Mutants of a minibinder against mitochondrial peroxiredoxin-5

The target is mitochondrial peroxiredoxin-5.

Target sequence: MIGKPLPDVTLPAIVPGKPGSGTLTGKPRLINIFASWCIPCIAEAPQLMRLKTLGVPIEGIAIRDTTPALTAFLRQNGDPYASIGDDRQSAVQLALGSSGVPESFVVDGQGRIVLQHVGDIRASDVAGIAAAVKAAR

Starting binder sequence: MSRPMRELAEILREFWHANGDAIPSEEDVAALARIAGLSEARIREWTRELRAYARRHGGLDELLR

Here is the predicted structure of the unmutated complex.
């Protein structure tokens, strides 16, 4: 996926008070494909919170999920997301070539993928992801 | 029920709600071990116990009340 554009798909909102997709368009950012039922997504939550603290804008793409489950997940594990899009049909996940959750992508201001991370983000990955976002334009 | 086992049960309830009574993958077990601060062997043992309970009682809701 490196060098390929993000799919041009607008995803509806799913968490009250939090926008769907499109809010971060034009900005370097981290795209995080996740689900409330995803056990490694729970394990990576502290690293996403640290990335937020470092100033990384994070767009969540939720797959096969519900508003009550996502609301509970964010309350229990923290909320690092500037937006959460509802990818109910897994259309964006499939277009990105993602076969599972979690998976993360750094995109530049033109929506091109510059880094792909398969699986949960570990503490050792945080600095590299933050640097990639800062270097992206 | 101990706090780590309660935490595990809460996570597994949501997992089984979404996936049926599936056995967590090796990656899921490793992630649970990191979350709970337990060995993978302990995670497998407690998961088996919770799965057996859920099958006998139609889920984990009664246990978590």
């Amino acid at each position: 996926m490196i060098g390929k554009p993000l799919p041009d798909v607008t995803l509806p909102a799913i968490v009250p008070g939090k926008p769907g997709s499109g809010t971060l368009t034009g900005k370097p950012r981290l795209i995080n494909i996740f689900a409330s039922w995803c056990i490694p997504c729970i394990a990576e939550a502290p690293q996403l919170m640290r990335l937020k603290t470092l100033g990384v804008p994070i767009e969540g793409i939720a797959i096969r999920d519900t508003t009550p489950a996502l609301t509970a997940f964010l309350r229990q594990n923290g909320d690092p997301y500037a937006s959460i899009g509802d990818d109910r049909q897994s259309a964006v996940q499939l277009a990105l070539g993602s076969s599972g959750v979690p998976e993360s992508f750094v995109v530049d201001g033109q929506g091109r993928i510059v880094l792909q991370h398969v699986g949960d983000i570990r503490a050792s990955d945080v600095a590299g992801i933050a640097a990639a976002v800062k270097a992206a334009r | 029920m101990s706090r780590p086992m309660r935490e595990l049960a809460e996570i597994l309830r949501e997992f089984w709600h979404a996936n049926g009574d599936a056995i967590p993958s090796e990656e899921d077990v490793a992630a649970l071990a990191r979350i709970a601060g337990l060995s993978e062997a302990r995670i497998r043992e407690w998961t088996r116990e919770l799965r057996a309970y859920a099958r006998r009682h139609g889920g984990l809701d009664e246990l978590l009340r």

All structures and changes in binding described here are predictions, and none has been measured.

The first mutant, R34K, ranks far lower than the starting design. R34, on binder helix 2, forms a salt bridge with target D120 while lying near the positively charged target R122. With lysine, the binder can no longer be placed reliably on the target. Since the charge is conserved, the site probably depends on the reach or the broad hydrogen-bonding group of arginine. The starting sequence remains the working design.

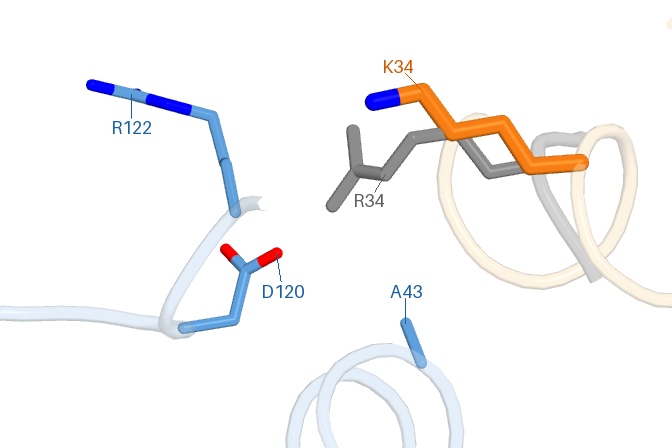
R34K beside target A43, D120 and R122, with the old side chain gray, the new one orange and target residues blue. Here and below, any dashes link polar atoms that lie close in one sampled model; a bond that most other predictions lack is treated as absent in the text.

Together, N19W and I35W are predicted to be very harmful. N19, on binder helix 1, only grazes target W37 and R64, whereas I35, on helix 2, rests against I42 and A43 in a target helix. The mutant has no dependable binding mode. Two bulky indole rings may crowd the interface, though their effects cannot be separated here, and neither is kept.

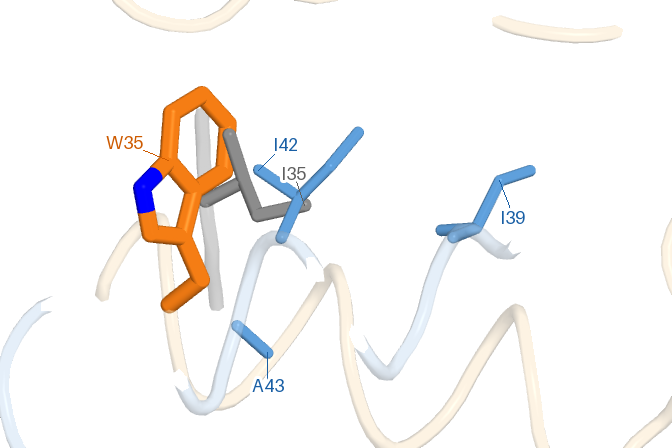
I35W with target I39, I42 and A43.

The pair E14Y and R34L is far inferior by the score and is dropped. E14, on binder helix 1, makes only marginal contact with target W37 and A69. Leucine at binder position 34 cannot form the salt bridge to target D120, which is a plausible cause, but the complex is too uncertain to show new contacts and the tyrosine may contribute.

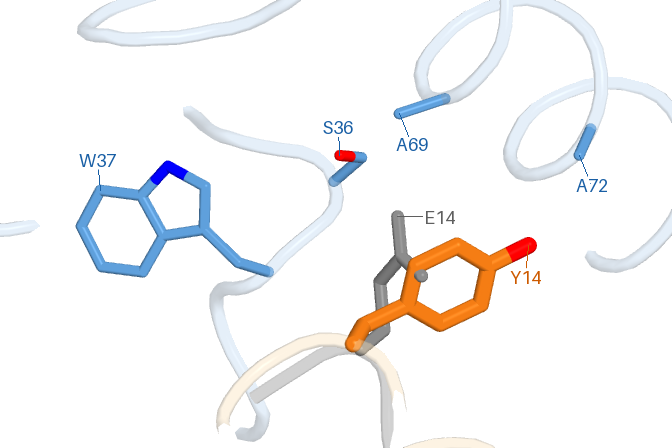
E14Y laid onto the earlier design's pose, with target S36, W37, A69 and A72.

D28M also ranks far lower, leaving the working design unchanged. D28, on binder helix 2, lies against target I39. Methionine might seem a more natural neighbor for isoleucine, yet the mutant has no well-defined position on the target. The contacts do not explain this; the short length or the charge of aspartate may matter.

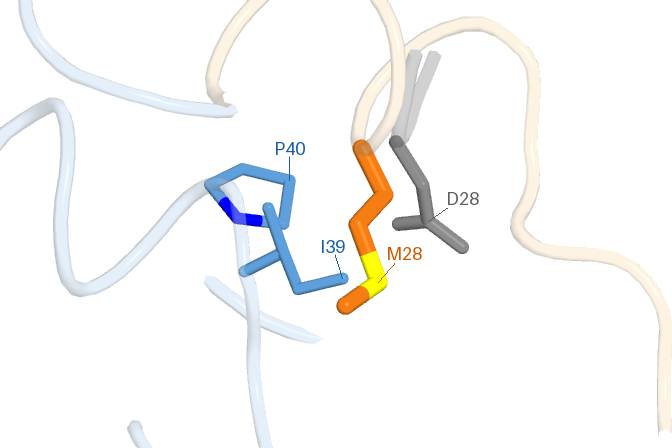
D28M superimposed on the earlier design's pose, with target I39 and P40.

E7R is predicted to be helpful and enters the working design. E7, on binder helix 1, has no consistent partner, whereas the arginine hydrogen-bonds to N77 in a target helix. Its longer side chain, tipped with hydrogen-bond donors, appears to put an unused position to work.

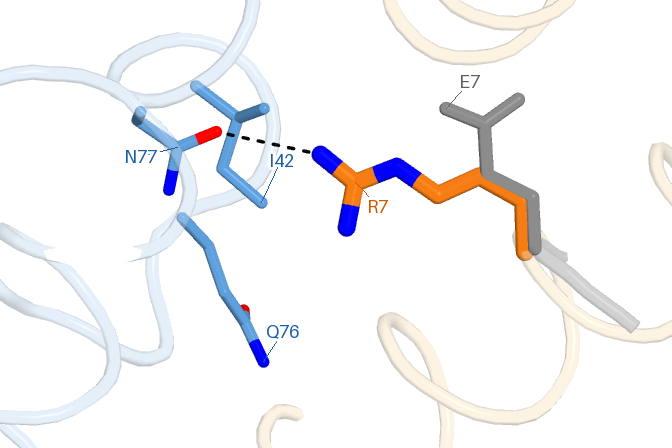
E7R with target I42, Q76 and N77.

Adding E14R and A30D gives a mutant that is superior by the score, and both are carried forward. Binder E14 only brushes target S36, W37 and A69, but R14 lies against S36 and W37 and hydrogen-bonds to target Q76. On binder helix 2, the previously unengaged position 30 gains a salt bridge to target R122. Binder E27 meanwhile loses both its contact with target P40 and its proximity to the like-charged target D120. Either new polar interaction, or reduced repulsion, could account for the gain.

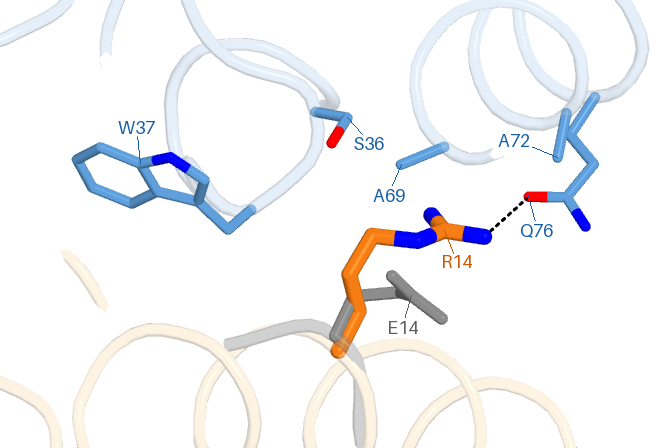
E14R with target S36, W37, A69, A72 and Q76.

Against this working design, I11S ranks far lower and is not retained. I11, on binder helix 1, sits against target I39 and I42, while serine keeps only a faint contact with I42. A small polar side chain presumably leaves this hydrophobic surface poorly covered.

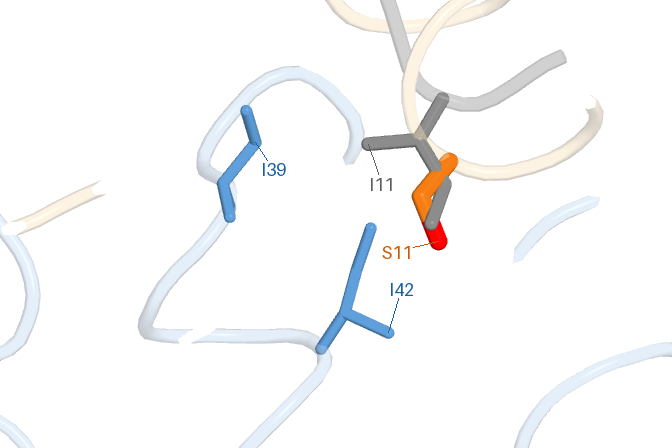
I11S with target I39 and I42.

Combining R34V with I35A is predicted to do great harm, so both are discarded. In the working design, binder R34 bridges to target D120 and lies along target R122, and binder I35 covers target I42 and A43. No trustworthy complex emerges for the mutant. Valine removes the charge and alanine removes most of a hydrophobic side chain, so both neighboring anchors may be compromised.

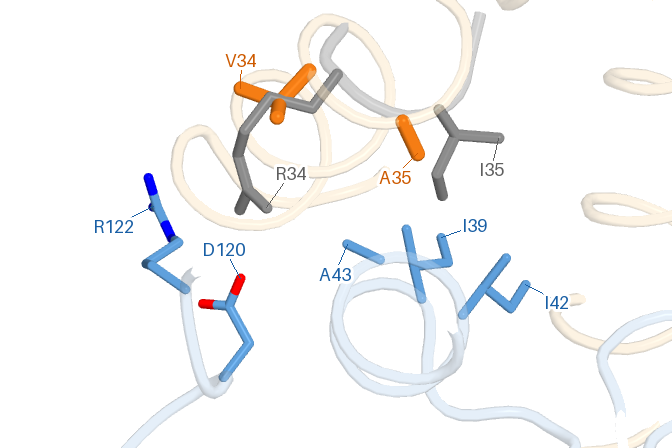
I35A and R34V with target I39, I42, A43, D120 and R122.

The mutant carrying R14W and I35F is far inferior by the score and is set aside. It replaces the binder arginine that meets target S36, W37 and Q76, and the isoleucine that meets target I42 and A43. Rigid aromatic rings may fit these sites poorly, but the binder's placement is too uncertain to tell which one matters.

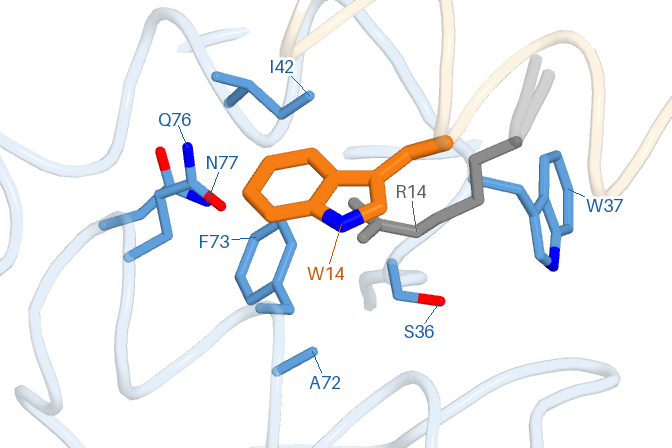
R14W with target S36, W37, I42, A72, F73, Q76 and N77.

On its own, I35W ranks far lower and is rejected. The tryptophan still meets target I42 but gives up A43, and binder I11 loses its contact with target I39. A new hydrogen bond from binder R14 to the backbone of target S36 does not compensate. The large ring seems to disturb the hydrophobic fit beyond its own site, which may also explain the result for N19W with I35W.

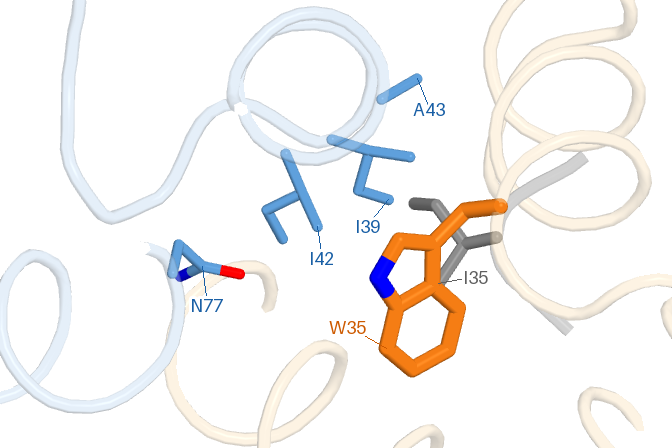
I35W with target I39, I42, A43 and N77.

L32G with A36L, both on binder helix 2, ranks higher, and the pair joins the working design. L32 rests on target I39, which glycine scarcely reaches, and position 36 has no persistent target contact as either alanine or leucine. Elsewhere, binder N19 settles against target W37. The direct contacts do not explain the gain. A small adjustment between the binder's helices is possible, and neither mutation can be credited alone.

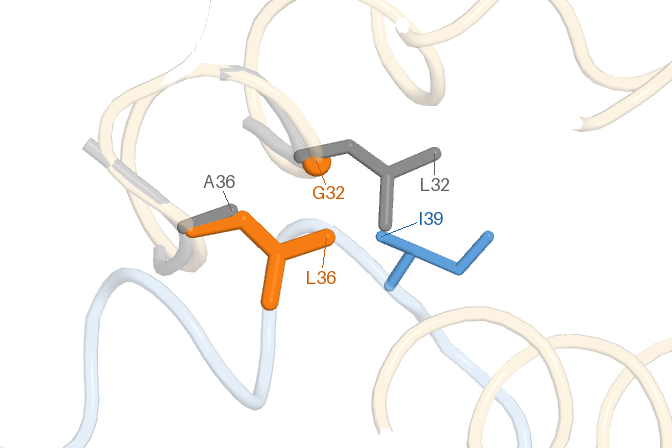
L32G and A36L with target I39.

With R7L and R34I, the binder is far inferior by the score, and the working design keeps both arginines. Binder R7 hydrogen-bonds to target N77, and binder R34 pairs with target D120. Neither hydrocarbon replacement can supply these polar interactions, and the mutant cannot be positioned with any certainty. Every earlier mutant lacking R34 also ranks far lower, so its loss may be sufficient, leaving the effect of R7L unresolved.

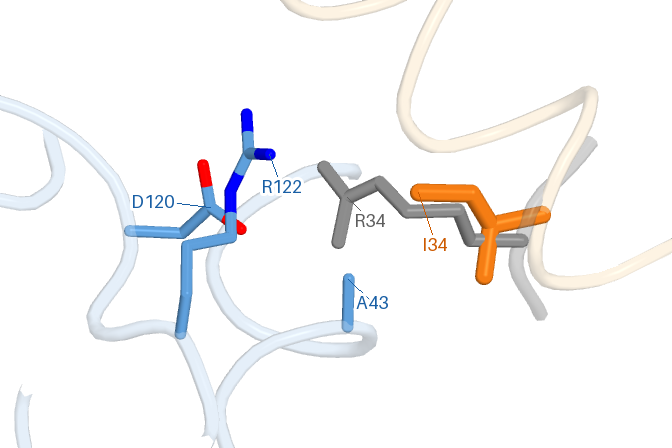
R34I with target A43, D120 and R122.

The combination of L12F and F15R on binder helix 1 is predicted to be harmful and is not adopted. F12 makes fuller contact with target I39 than L12 does, while position 15 trades I39 for target W37. Binder R14 gains a hydrogen bond to the backbone of target S36, but binder A18 loses its backbone hydrogen bond to target R64. That loss, or placing a charge beside a hydrophobic patch, may outweigh the new contacts.

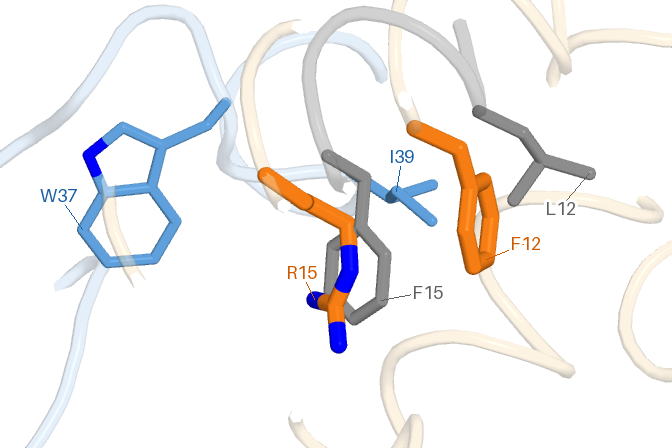
F15R and L12F with target W37 and I39.

I11E ranks far lower, so isoleucine stays. In place of a side chain that covers target I39 and I42, the mutant presents a carboxylate, and no reliable arrangement of the complex results. Burying a charge against two isoleucines is likely to be costly, which agrees with the response to serine at this position.

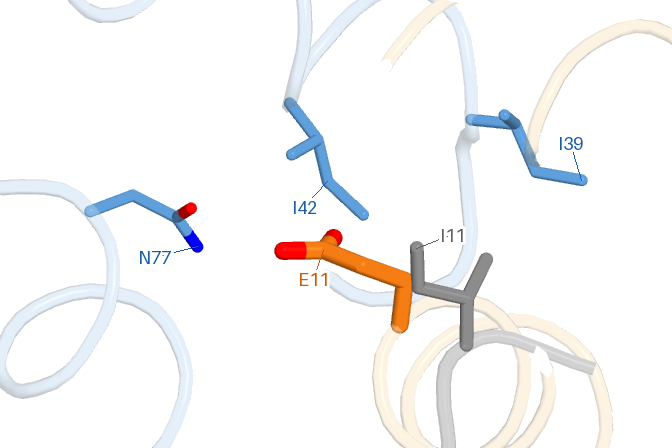
I11E overlaid on the earlier design's pose, with target I39, I42 and N77.

Pairing F15A with A18Y, both on binder helix 1, yields a mutant that is inferior by the score and is not carried forward. Alanine at position 15 still touches target I39, though it offers much less surface than phenylalanine. Y18 keeps the contact with target W37 and hydrogen-bonds to target T66, but the backbone hydrogen bond that A18 makes to target R64 is gone. Either the thinner hydrophobic cover or this exchange of partners could be responsible.

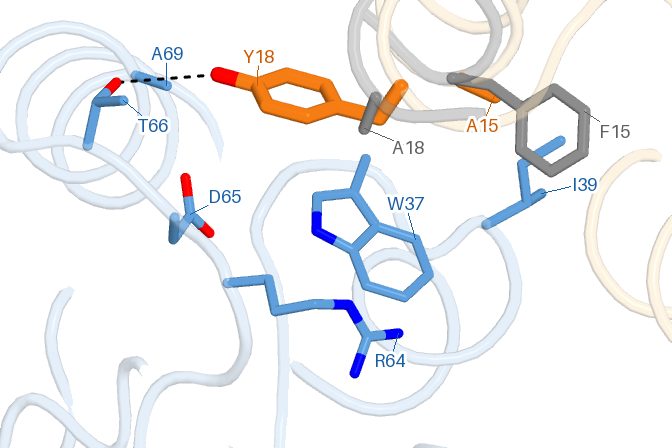
A18Y and F15A with target W37, I39, R64, D65, T66 and A69.

At the same two positions, F15I and A18Q are predicted to be strongly harmful, and neither is kept. Binder I15 reaches target W37 as well as I39. Binder Q18 stays against W37 and hydrogen-bonds to the backbone of target R64, whereas A18 engages R64 through its own backbone. The contacts do not account for so large a drop. A branched side chain at 15 or a longer one at 18 may fit less comfortably despite touching the same region.

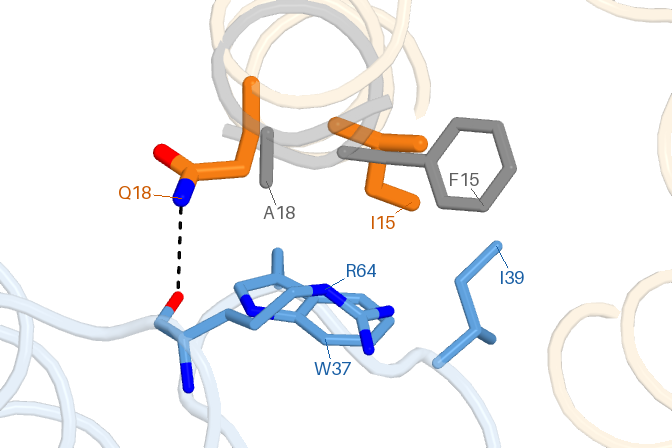
A18Q and F15I with target W37, I39 and R64.

I11L is predicted to be harmless, ranking about level with the working design, which retains I11. Leucine keeps the contact with target I39 but not with I42. Binder I35 now reaches target I39, while binder F15 and D28 lose their contacts with it and binder R14 loses target S36. The interface apparently can rearrange around a hydrophobic side chain of the same size, with no net benefit.

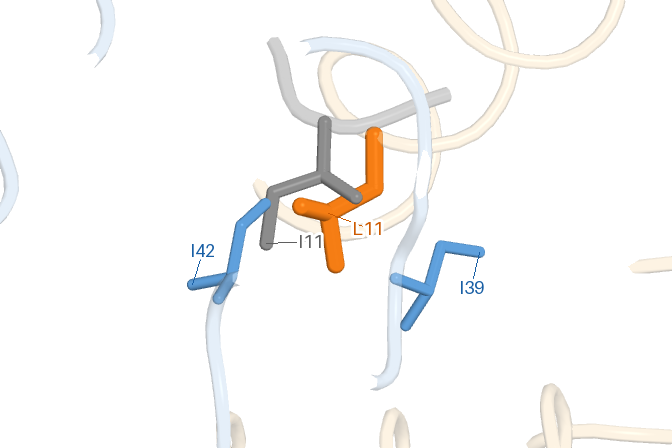
I11L with target I39 and I42.

The mutant with I11V and F15W ranks far lower and is discarded. Valine still meets target I39 and I42, and tryptophan adds target W37 to the I39 contact made by phenylalanine. Only the contact between binder R14 and target S36 disappears, and I11L loses that without penalty, so the contacts offer little explanation. Valine may fill its site less completely, or the indole may crowd its neighbors, but the two effects are not separated.

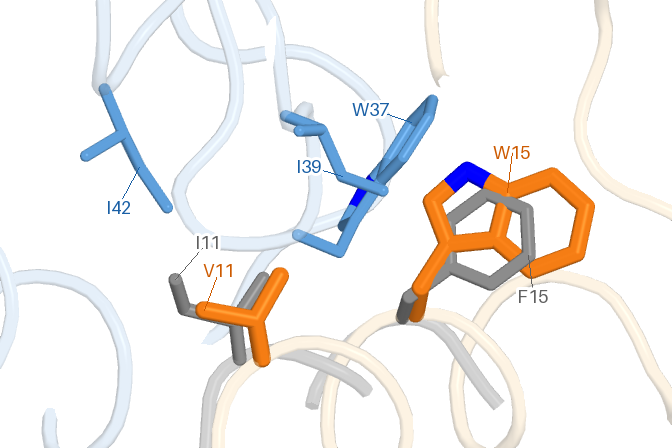
I11V and F15W with target W37, I39 and I42.

The best design overall is the working design carrying E7R, E14R, A30D, L32G and A36L. It ranks far higher than the starting design, and its interface is predicted with confidence.

Final binder sequence: MSRPMRRLAEILRRFWHANGDAIPSEEDVDAGARILGLSEARIREWTRELRAYARRHGGLDELLR

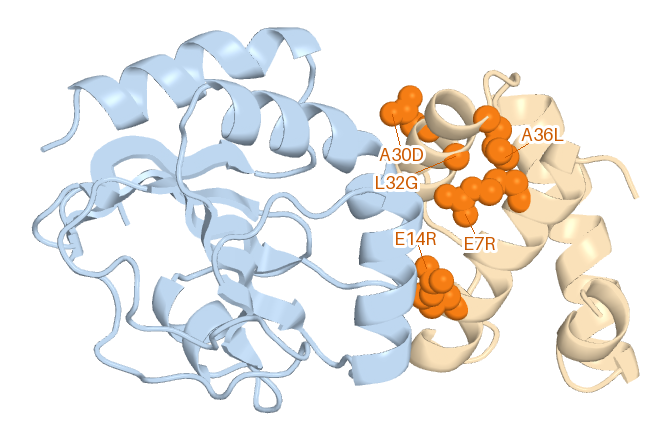
The whole final complex, with the target pale blue, the binder pale orange and side chains that differ from the start shown as orange spheres.

The predictions favor a binder that covers the hydrophobic patch of target I39, P40, I42 and A43 with closely sized side chains. Binder position 11 is best served by isoleucine or leucine, 35 by isoleucine and 15 by phenylalanine, although F15 is only ever replaced alongside another mutation. Binder D28 and A31 complete this cover. Beside it, the small A18 and the polar N19 lie against target W37 and hydrogen-bond to target R64.

Around the patch, the predictions favor arginine at binder position 34 for the salt bridge to target D120, and arginine at 7 to reach target N77. Arginine at 14, against target S36 and W37, and aspartate at 30, opposite target R122, are supported as a pair, as are glycine at 32 and leucine at 36. The changes to avoid are a small polar or acidic residue at 11, tryptophan at 35, methionine at 28 and replacement of R34, even by lysine. Larger residues at 18, and alanine or phenylalanine at 35, are also disfavored in the combinations examined.